# Redesigning an antibody Fv against a DUF995 protein

The target is a DUF995 domain-containing protein from Paracoccaceae, and the sequence used here may be just one domain of it.

Target sequence: MRYFCAVLAMMAGPAFSDEWAALDGLEVAAALTDRTVDYEGAWQRFNASGTTLYNAGVDSWGTWAVRGSKYCSQWPPNSAWACFDVDLKVDGSAVRFRGQGADVTVGVYRSTQ

The binder is an antibody Fv with heavy chain (HC) and light chain (LC) variable domains. Residues are numbered sequentially along each chain, not by an antibody numbering scheme.

Starting design: VH: EVKLEESGGGLVQPGGSMKLSCVASGFTSGVYNINWVRQSPEKGLEWVAEILDIPHARVTYYAESVKGRFTISSDKSKRSVYLQMNNLRAEDTGIYFCSLIVPHDQYWGQGTLVTVSS VL: QAVVTQESALTTSPGETVTLTCRSSTGAITDSSYVNWVQEKPDHLFTGLIGGTSNRNPGVPARFSGSLIGDKAALTITGAQTDDEAIYFCALYYSVPQVFGGGTKLTVL

Co-folded model of the target and the binder:
């Protein structure tokens, strides 16, 4: 069973459930901290400690932070930070990471029991 | 089992171009990097370029000695990484290896020889 | 840029313990330097041994161990064997570029 927190403050109609709101830095932190999202064939958890776990069949540990309005991550052995704009789906069900160009990754919030 | 196989090396004149390929298989990971490293008697092991596959991006890096002349790229559907080398110089001569780092584990191919000579 | 320094050559005997070291010109080597150790055998056969200071790669014999000693990284071979005769490189990660040492030629007599 999956529950959605569908309200983001606006009176959005259900006919446009694919609308996205760009997040500022505090909103990015709130949207990601202690949450798990599912991707196609993978998932990721964003711990309050600043660690992040990405699993695509095998665990990969990295670190994450919010810098300005962006989500940033760092993945050993490489210590360079990669940063992305983050959008929240208006119905609250998903986040979207925007890379360079048209690169977009959607993470659906994992439901909890 | 992880396997890496380089190809595409050979003899080329200064100023010429060459494209190397690396086929990488037998691993499962969402975060990994593939590097080109070259070996020569004069300089030993020298890192050349890296392609880093992370969530939401694929990021590339180059040694200053090759920046602007070499391009690393990948084709994920073919599990292949490429090194396009343009405007080759005598000092680019060496054995070129691809290596895979899956955070703690490093794997190496057998190398492909590139000789830049008139 | 950083210079990574290793002993140029070491000699040991079968059954002995030998330690190879790796030093950075930029300061102490730490876990964040992400030290790797790589073995080269004839002809240009490279095998990853240790990653991230002390993590043994799959299939690498237990006689190989990695550590930090003072400001240096170290590769220790406990009970050297004749087929351990090889060249050993350390590599450090400095943000972006991987930097290799010059290699240590280990002779086992």

The site includes a strand surface bearing target Y39, Y54, F84, F97 and T105, a loop around target G57 and V58, and a loop running from target W75 to A80. Initially, CDR-H2 lies against the strands, CDR-H1 reaches the first loop, and both chains meet the second.

All structures and binding effects described here are predicted by computation; none has been measured. Each trial is compared with the parent, the best design up to that point.

## Trial 1. HC G30W and LC Y93R

Together, HC G30W and LC Y93R are predicted to be severely damaging. In the parent, HC G30 in CDR-H1 grazes target Y54, A56 and S60, while LC Y93 in CDR-L3 packs against target P77 and N78. The variant has no reliable pose, so its contacts cannot be read. Added bulk or the exchange of a ring for a charge could be responsible. Neither change is kept.

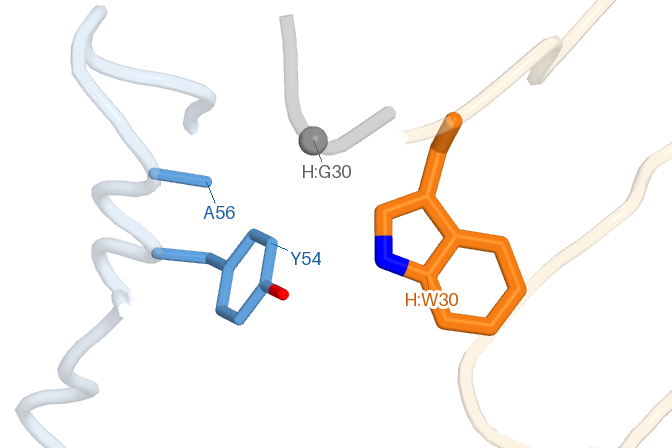
HC G30W near target Y54 and A56, with the variant laid onto the parent's pose, the old side chain gray, the new one orange and target residues blue. Here and below, any dashes link polar atoms that lie close in one sampled model; some don't hold up in repeat predictions, and the text doesn't count them.

## Trial 2. HC P55A

HC P55A is predicted to diminish binding. This CDR-H2 proline rests on target Y54 and W75, whereas alanine reaches only Y54. Nearby, HC H56 trades target Y39 for Y71 and adds a backbone hydrogen bond to target T105, while HC T28 loses target G57 and V58. Proline probably both covers the aromatic rings and holds the loop's shape, and it stays.

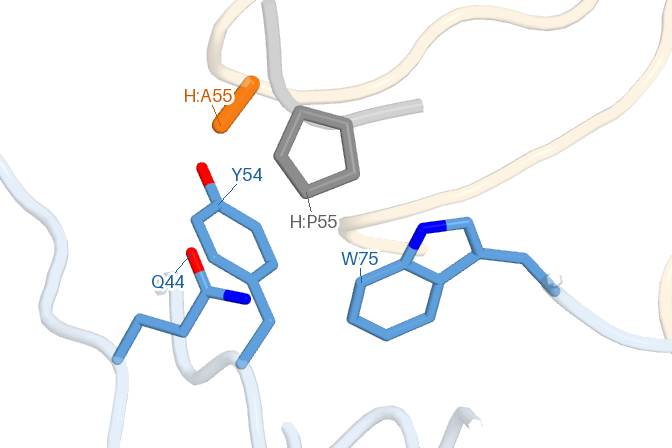
HC P55A with target Q44, Y54 and W75.

## Trial 3. LC Y34I

The predicted effect of LC Y34I is strongly negative. The CDR-L1 tyrosine lies against target P76 and P77, but isoleucine retains only P77. HC T28 also loses target G57 and V58, and HC Y61 loses target N78, although HC H56 gains a hydrogen bond to target Q44. Aromatic faces stack well on proline rings, and a short, branched side chain seems unable to span the pair. The parent stands.

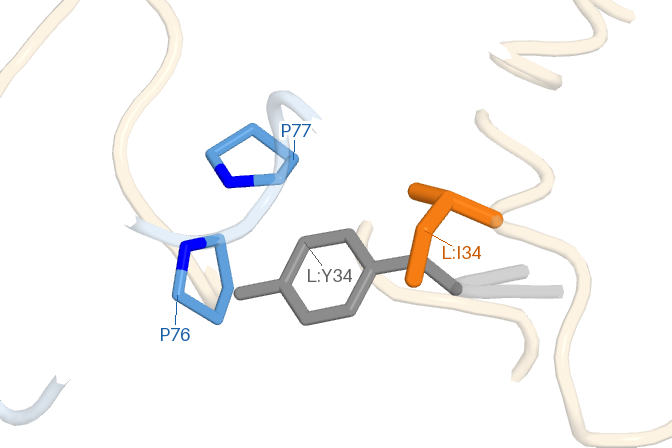
LC Y34I beside target P76 and P77.

## Trial 4. HC S29A and HC H56F

HC S29A with HC H56F is predicted to boost binding. In CDR-H2, HC H56 packs among target Y39, F84, F97 and T105 and hydrogen-bonds to T105. Phenylalanine gives up the bond but keeps the packing and adds target Y71. In CDR-H1, HC S29 has no consistent contact and alanine only brushes target V58, which HC T28 no longer packs against.

A nonpolar ring plausibly suits this aromatic pocket better than a polar imidazole, though the credit cannot be divided between the changes. Both enter the new parent.

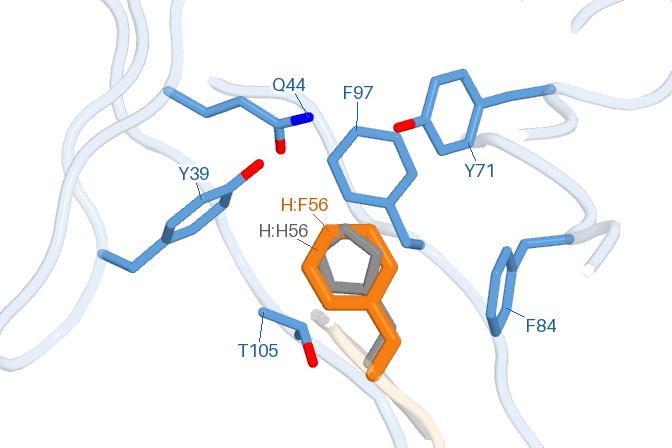
HC H56F among target Y39, Q44, Y71, F84, F97 and T105.

## Trial 5. HC T28N

HC T28N is predicted to be tolerated, leaving binding about the same. The CDR-H1 threonine only skims target A56 and V58. Asparagine packs on target G57, and its backbone hydrogen-bonds to that of target V58. An exposed hydrogen bond may merely replace one made to water, which could explain the lack of benefit. The change is not adopted.

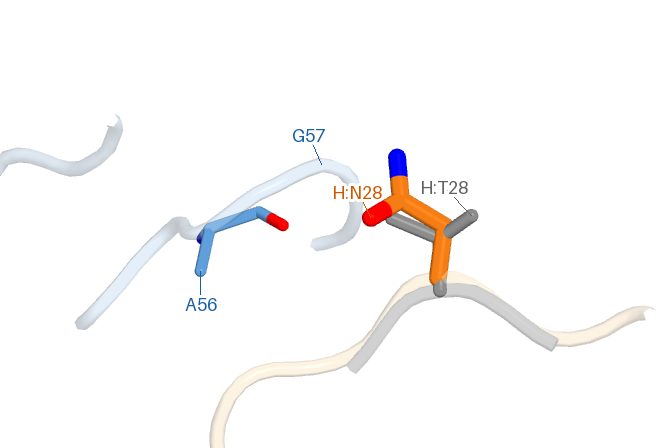
HC T28N near target A56 and G57.

## Trial 6. HC G30T and LC Y93F

Combining HC G30T and LC Y93F is predicted to diminish binding sharply. HC T30 grazes target A56 and S60 as glycine does, but misses target Y54. LC F93 keeps target P77 and loses N78. Elsewhere, HC F56 loses target Y71 and HC Y61 loses target N78. The tyrosine hydroxyl may matter, or glycine may permit a backbone shape that threonine resists. The trial cannot separate these ideas, and both changes are dropped.

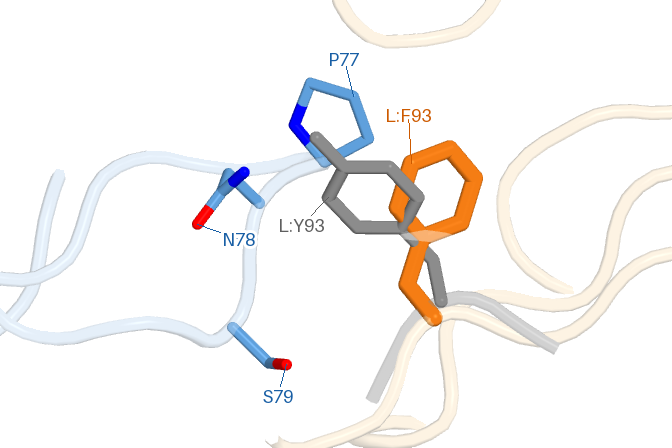
LC Y93F with target P77, N78 and S79, the parent laid onto the variant's pose.

## Trial 7. HC I54V and HC P103F

For HC I54V with HC P103F, the predicted effect is strongly negative. In CDR-H2, valine still packs on target W75, as isoleucine does. In CDR-H3, proline lightly touches target P76 and P77, and phenylalanine lightly touches target W61 and P77. These small differences do not explain the outcome, and the parent is retained.

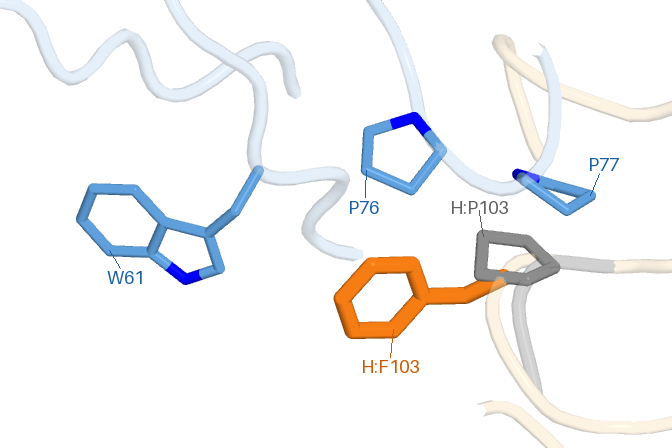
HC P103F near target W61, P76 and P77.

## Trial 8. HC P103Q

HC P103Q is predicted to be advantageous. Where proline only brushes target P76 and P77, glutamine packs against target S60. Its flexible, polar side chain appears to suit this spot, reaching a small polar residue that neither proline nor phenylalanine engages. This variant becomes the parent.

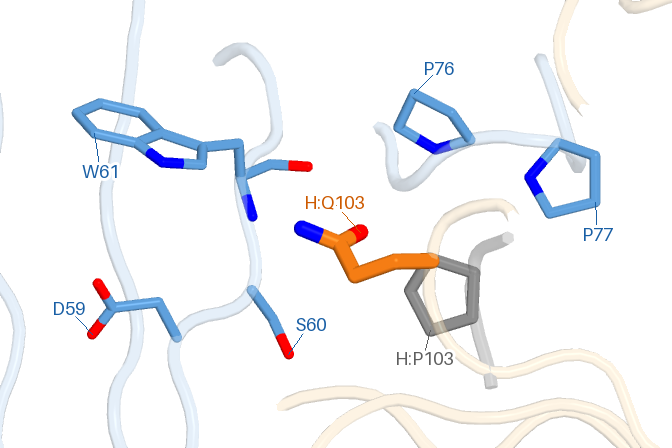
HC P103Q with target D59, S60, W61, P76 and P77.

## Trial 9. LC Y93P and LC Y94D

The CDR-L3 changes LC Y93P and LC Y94D are predicted to be highly damaging. In the current parent, LC Y93 packs on target P77 and the backbone of LC Y94 hydrogen-bonds to target S79. Proline leaves only a faint contact, and aspartate makes no lasting one.

CDR-H1 moves closer, with HC T28 packing on target G57 and V58 and the HC V31 backbone bonding to target S60. This apparently cannot offset the weaker hold of CDR-L3, and both tyrosines stay.

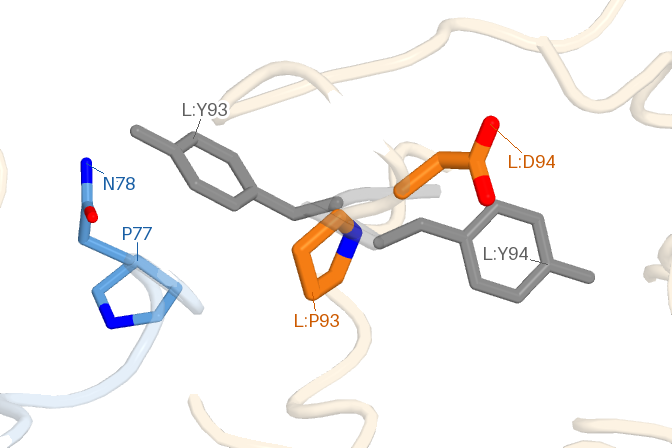
LC Y93P and LC Y94D beside target P77 and N78.

## Trial 10. LC Y93K

On its own, LC Y93K is predicted to diminish binding. Lysine still packs on target P77, but HC Y61 loses target N78. A flexible, charged chain is probably a poorer partner for proline than a flat ring is. Tyrosine is kept.

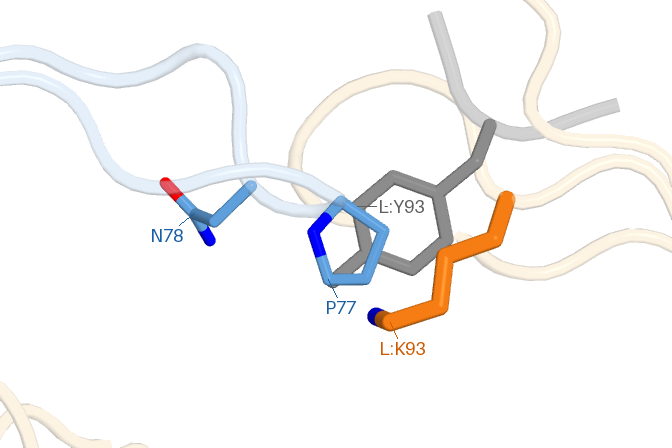
LC Y93K beside target P77 and N78.

## Trial 11. HC F56H and LC Y94I

Pairing HC F56H with LC Y94I has a strongly negative predicted effect. Histidine regains the hydrogen bond to target T105 but gives up target Y71, and LC I94 loses the backbone bond to target S79. The CDR-H1 contacts gained in trial 9 reappear, again without rescue. The result fits a preference for phenylalanine in the pocket, although the LC change could also account for it. Neither is carried forward.

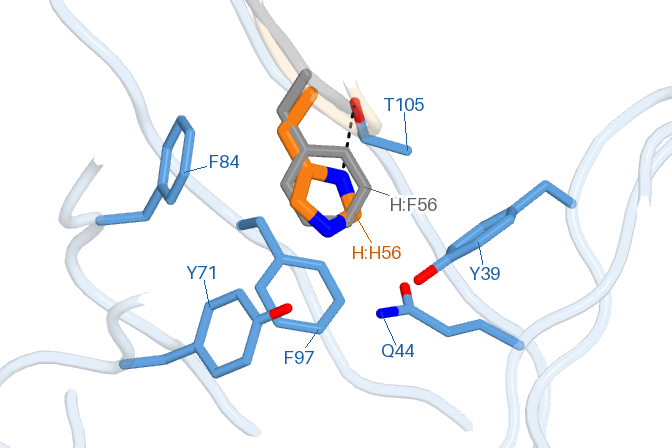
HC F56H among target Y39, Q44, Y71, F84, F97 and T105.

## Trial 12. HC P55L

HC P55L is predicted to diminish binding greatly. Proline sits against target Y54 and W75, while the leucine variant has no dependable pose. Since the smaller alanine also fares poorly, the position seems to need proline's compact shape or backbone constraint, with hydrophobicity alone insufficient. The parent is unchanged.

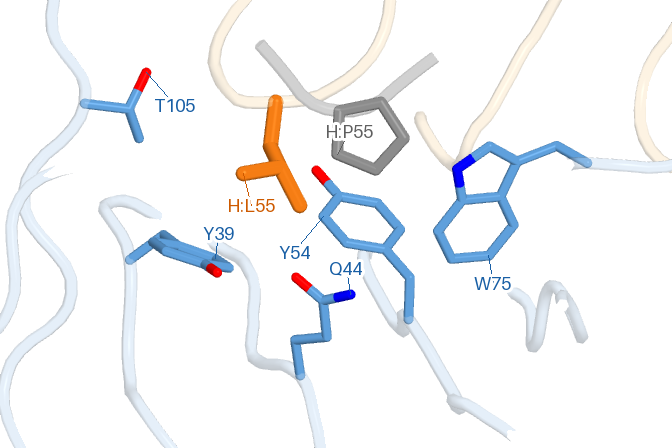
HC P55L with target Y39, Q44, Y54, W75 and T105.

## Trial 13. HC P55R and LC Y93I

HC P55R together with LC Y93I is predicted to be very damaging. The changes remove both the proline against target Y54 and W75 and the tyrosine against target P77, and no trustworthy pose emerges. Each position has already been sensitive to single changes, so either could be responsible. Both are discarded.

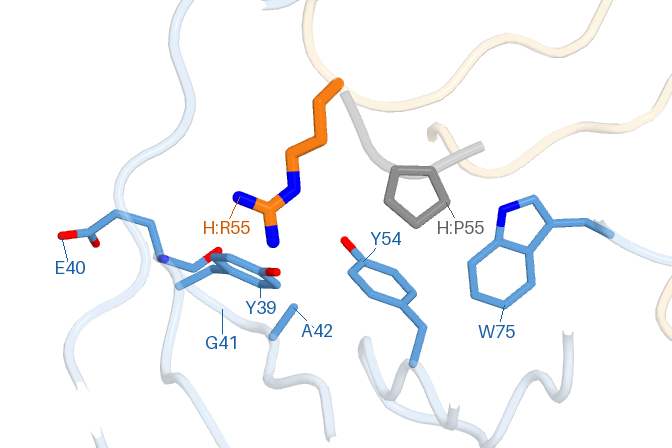
HC P55R near target Y39, E40, G41, A42, Y54 and W75, with the variant laid onto the parent's pose.

## Trial 14. LC Y93V

The predicted effect of LC Y93V is large and negative. Valine hardly reaches target P77, which tyrosine packs against. Neighboring LC Y94 gains packing on target P76 and P77 and a backbone-to-backbone hydrogen bond with target S79, but this does not compensate. Valine is probably too short, which would fit the milder penalty for the longer lysine. The change is rejected.

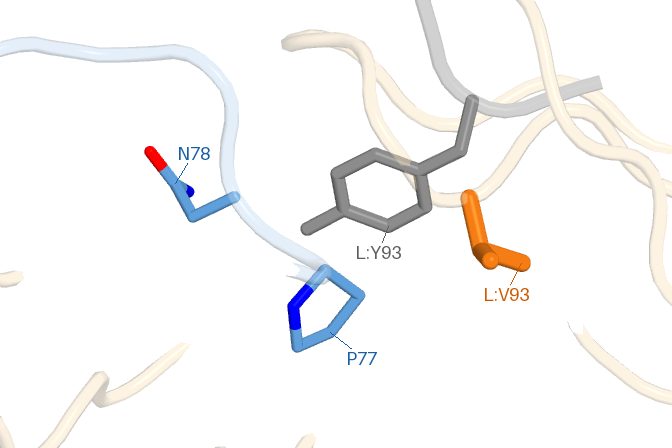
LC Y93V beside target P77 and N78.

## Trial 15. HC G30L and LC Y93W

HC G30L plus LC Y93W is predicted to diminish binding severely. Tryptophan preserves the packing on target P77, and leucine grazes target A56 where glycine grazes both Y54 and A56. The contacts offer little explanation. Every replacement of HC G30 so far accompanies one at LC Y93, so the glycine's own importance is unresolved. The parent stands.

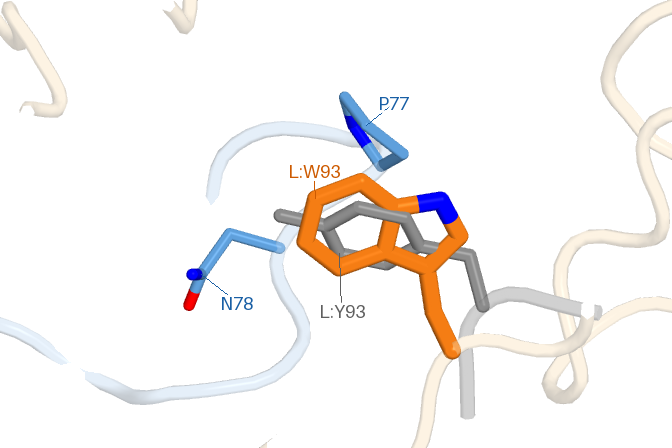
LC Y93W beside target P77 and N78.

## Trial 16. HC L52Q

HC L52Q is predicted to boost binding. The CDR-H2 leucine simply packs on target N78. Glutamine keeps that packing and hydrogen-bonds both to N78 and to the backbone of target W75. The HC V31 backbone also gains a bond to target S60, while HC Y61 loses target N78 and LC Y94 loses its bond to target S79. An amide probably satisfies polar groups on this loop that leucine can only cover. The change is kept.

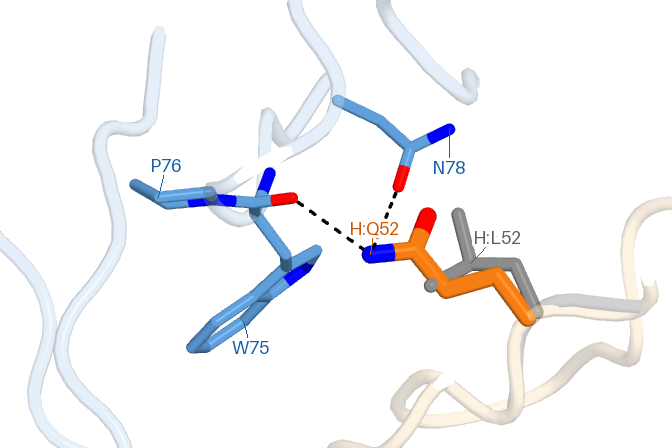
HC L52Q with target W75, P76 and N78.

## The final design

The best design comes from trial 16 and carries HC S29A, L52Q, H56F and P103Q. It is predicted to bind far better than the starting design, and its interface is modelled with confidence.

Final design: VH: EVKLEESGGGLVQPGGSMKLSCVASGFTAGVYNINWVRQSPEKGLEWVAEIQDIPFARVTYYAESVKGRFTISSDKSKRSVYLQMNNLRAEDTGIYFCSLIVQHDQYWGQGTLVTVSS VL: QAVVTQESALTTSPGETVTLTCRSSTGAITDSSYVNWVQEKPDHLFTGLIGGTSNRNPGVPARFSGSLIGDKAALTITGAQTDDEAIYFCALYYSVPQVFGGGTKLTVL

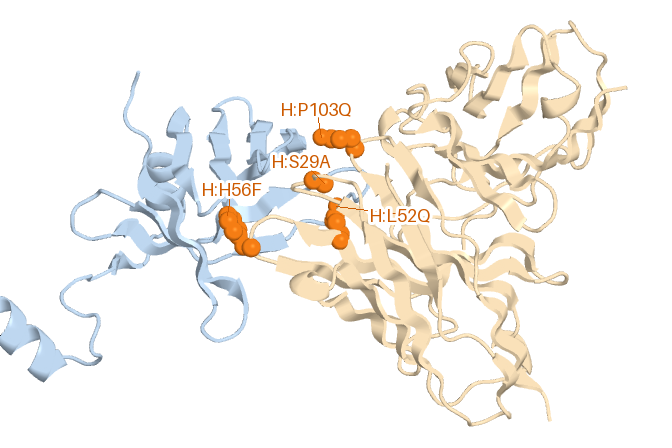
The whole final complex, with the target pale blue, the binder pale orange and side chains that differ from the start as orange spheres.

## What this target wants from a binder

On the strands, the predictions favor nonpolar packing by CDR-H2. HC F56 occupies the pocket of target Y39, Y71, F84, F97 and T105, though its benefit is seen only alongside HC A29. HC P55 fits against target Y54 and W75, flanked by HC I54 on W75 and HC A57 on target F84.

The target's prolines favor tyrosines: LC Y34 across P76 and P77, and LC Y93 on P77 and N78, supported by HC I101 on P77.

Polar parts of the site favor hydrogen-bonding side chains. HC N33, E50 and Q52 all bond to target N78, and HC Q52 also bonds to the target W75 backbone. In the final model, HC Q103 bonds to the backbone of target D59, and the HC V31 backbone to target S60.

The predictions argue against replacing HC P55 or exchanging LC Y34 or Y93 for nonaromatic residues. Changes at HC G30, HC I54 and LC Y94, and other aromatics at LC 93, appear only in unfavorable pairs, so they call for caution. Extra contacts at HC 28 bring no predicted gain; the more promising approach is to preserve the ring packing and place amides where the target offers polar partners.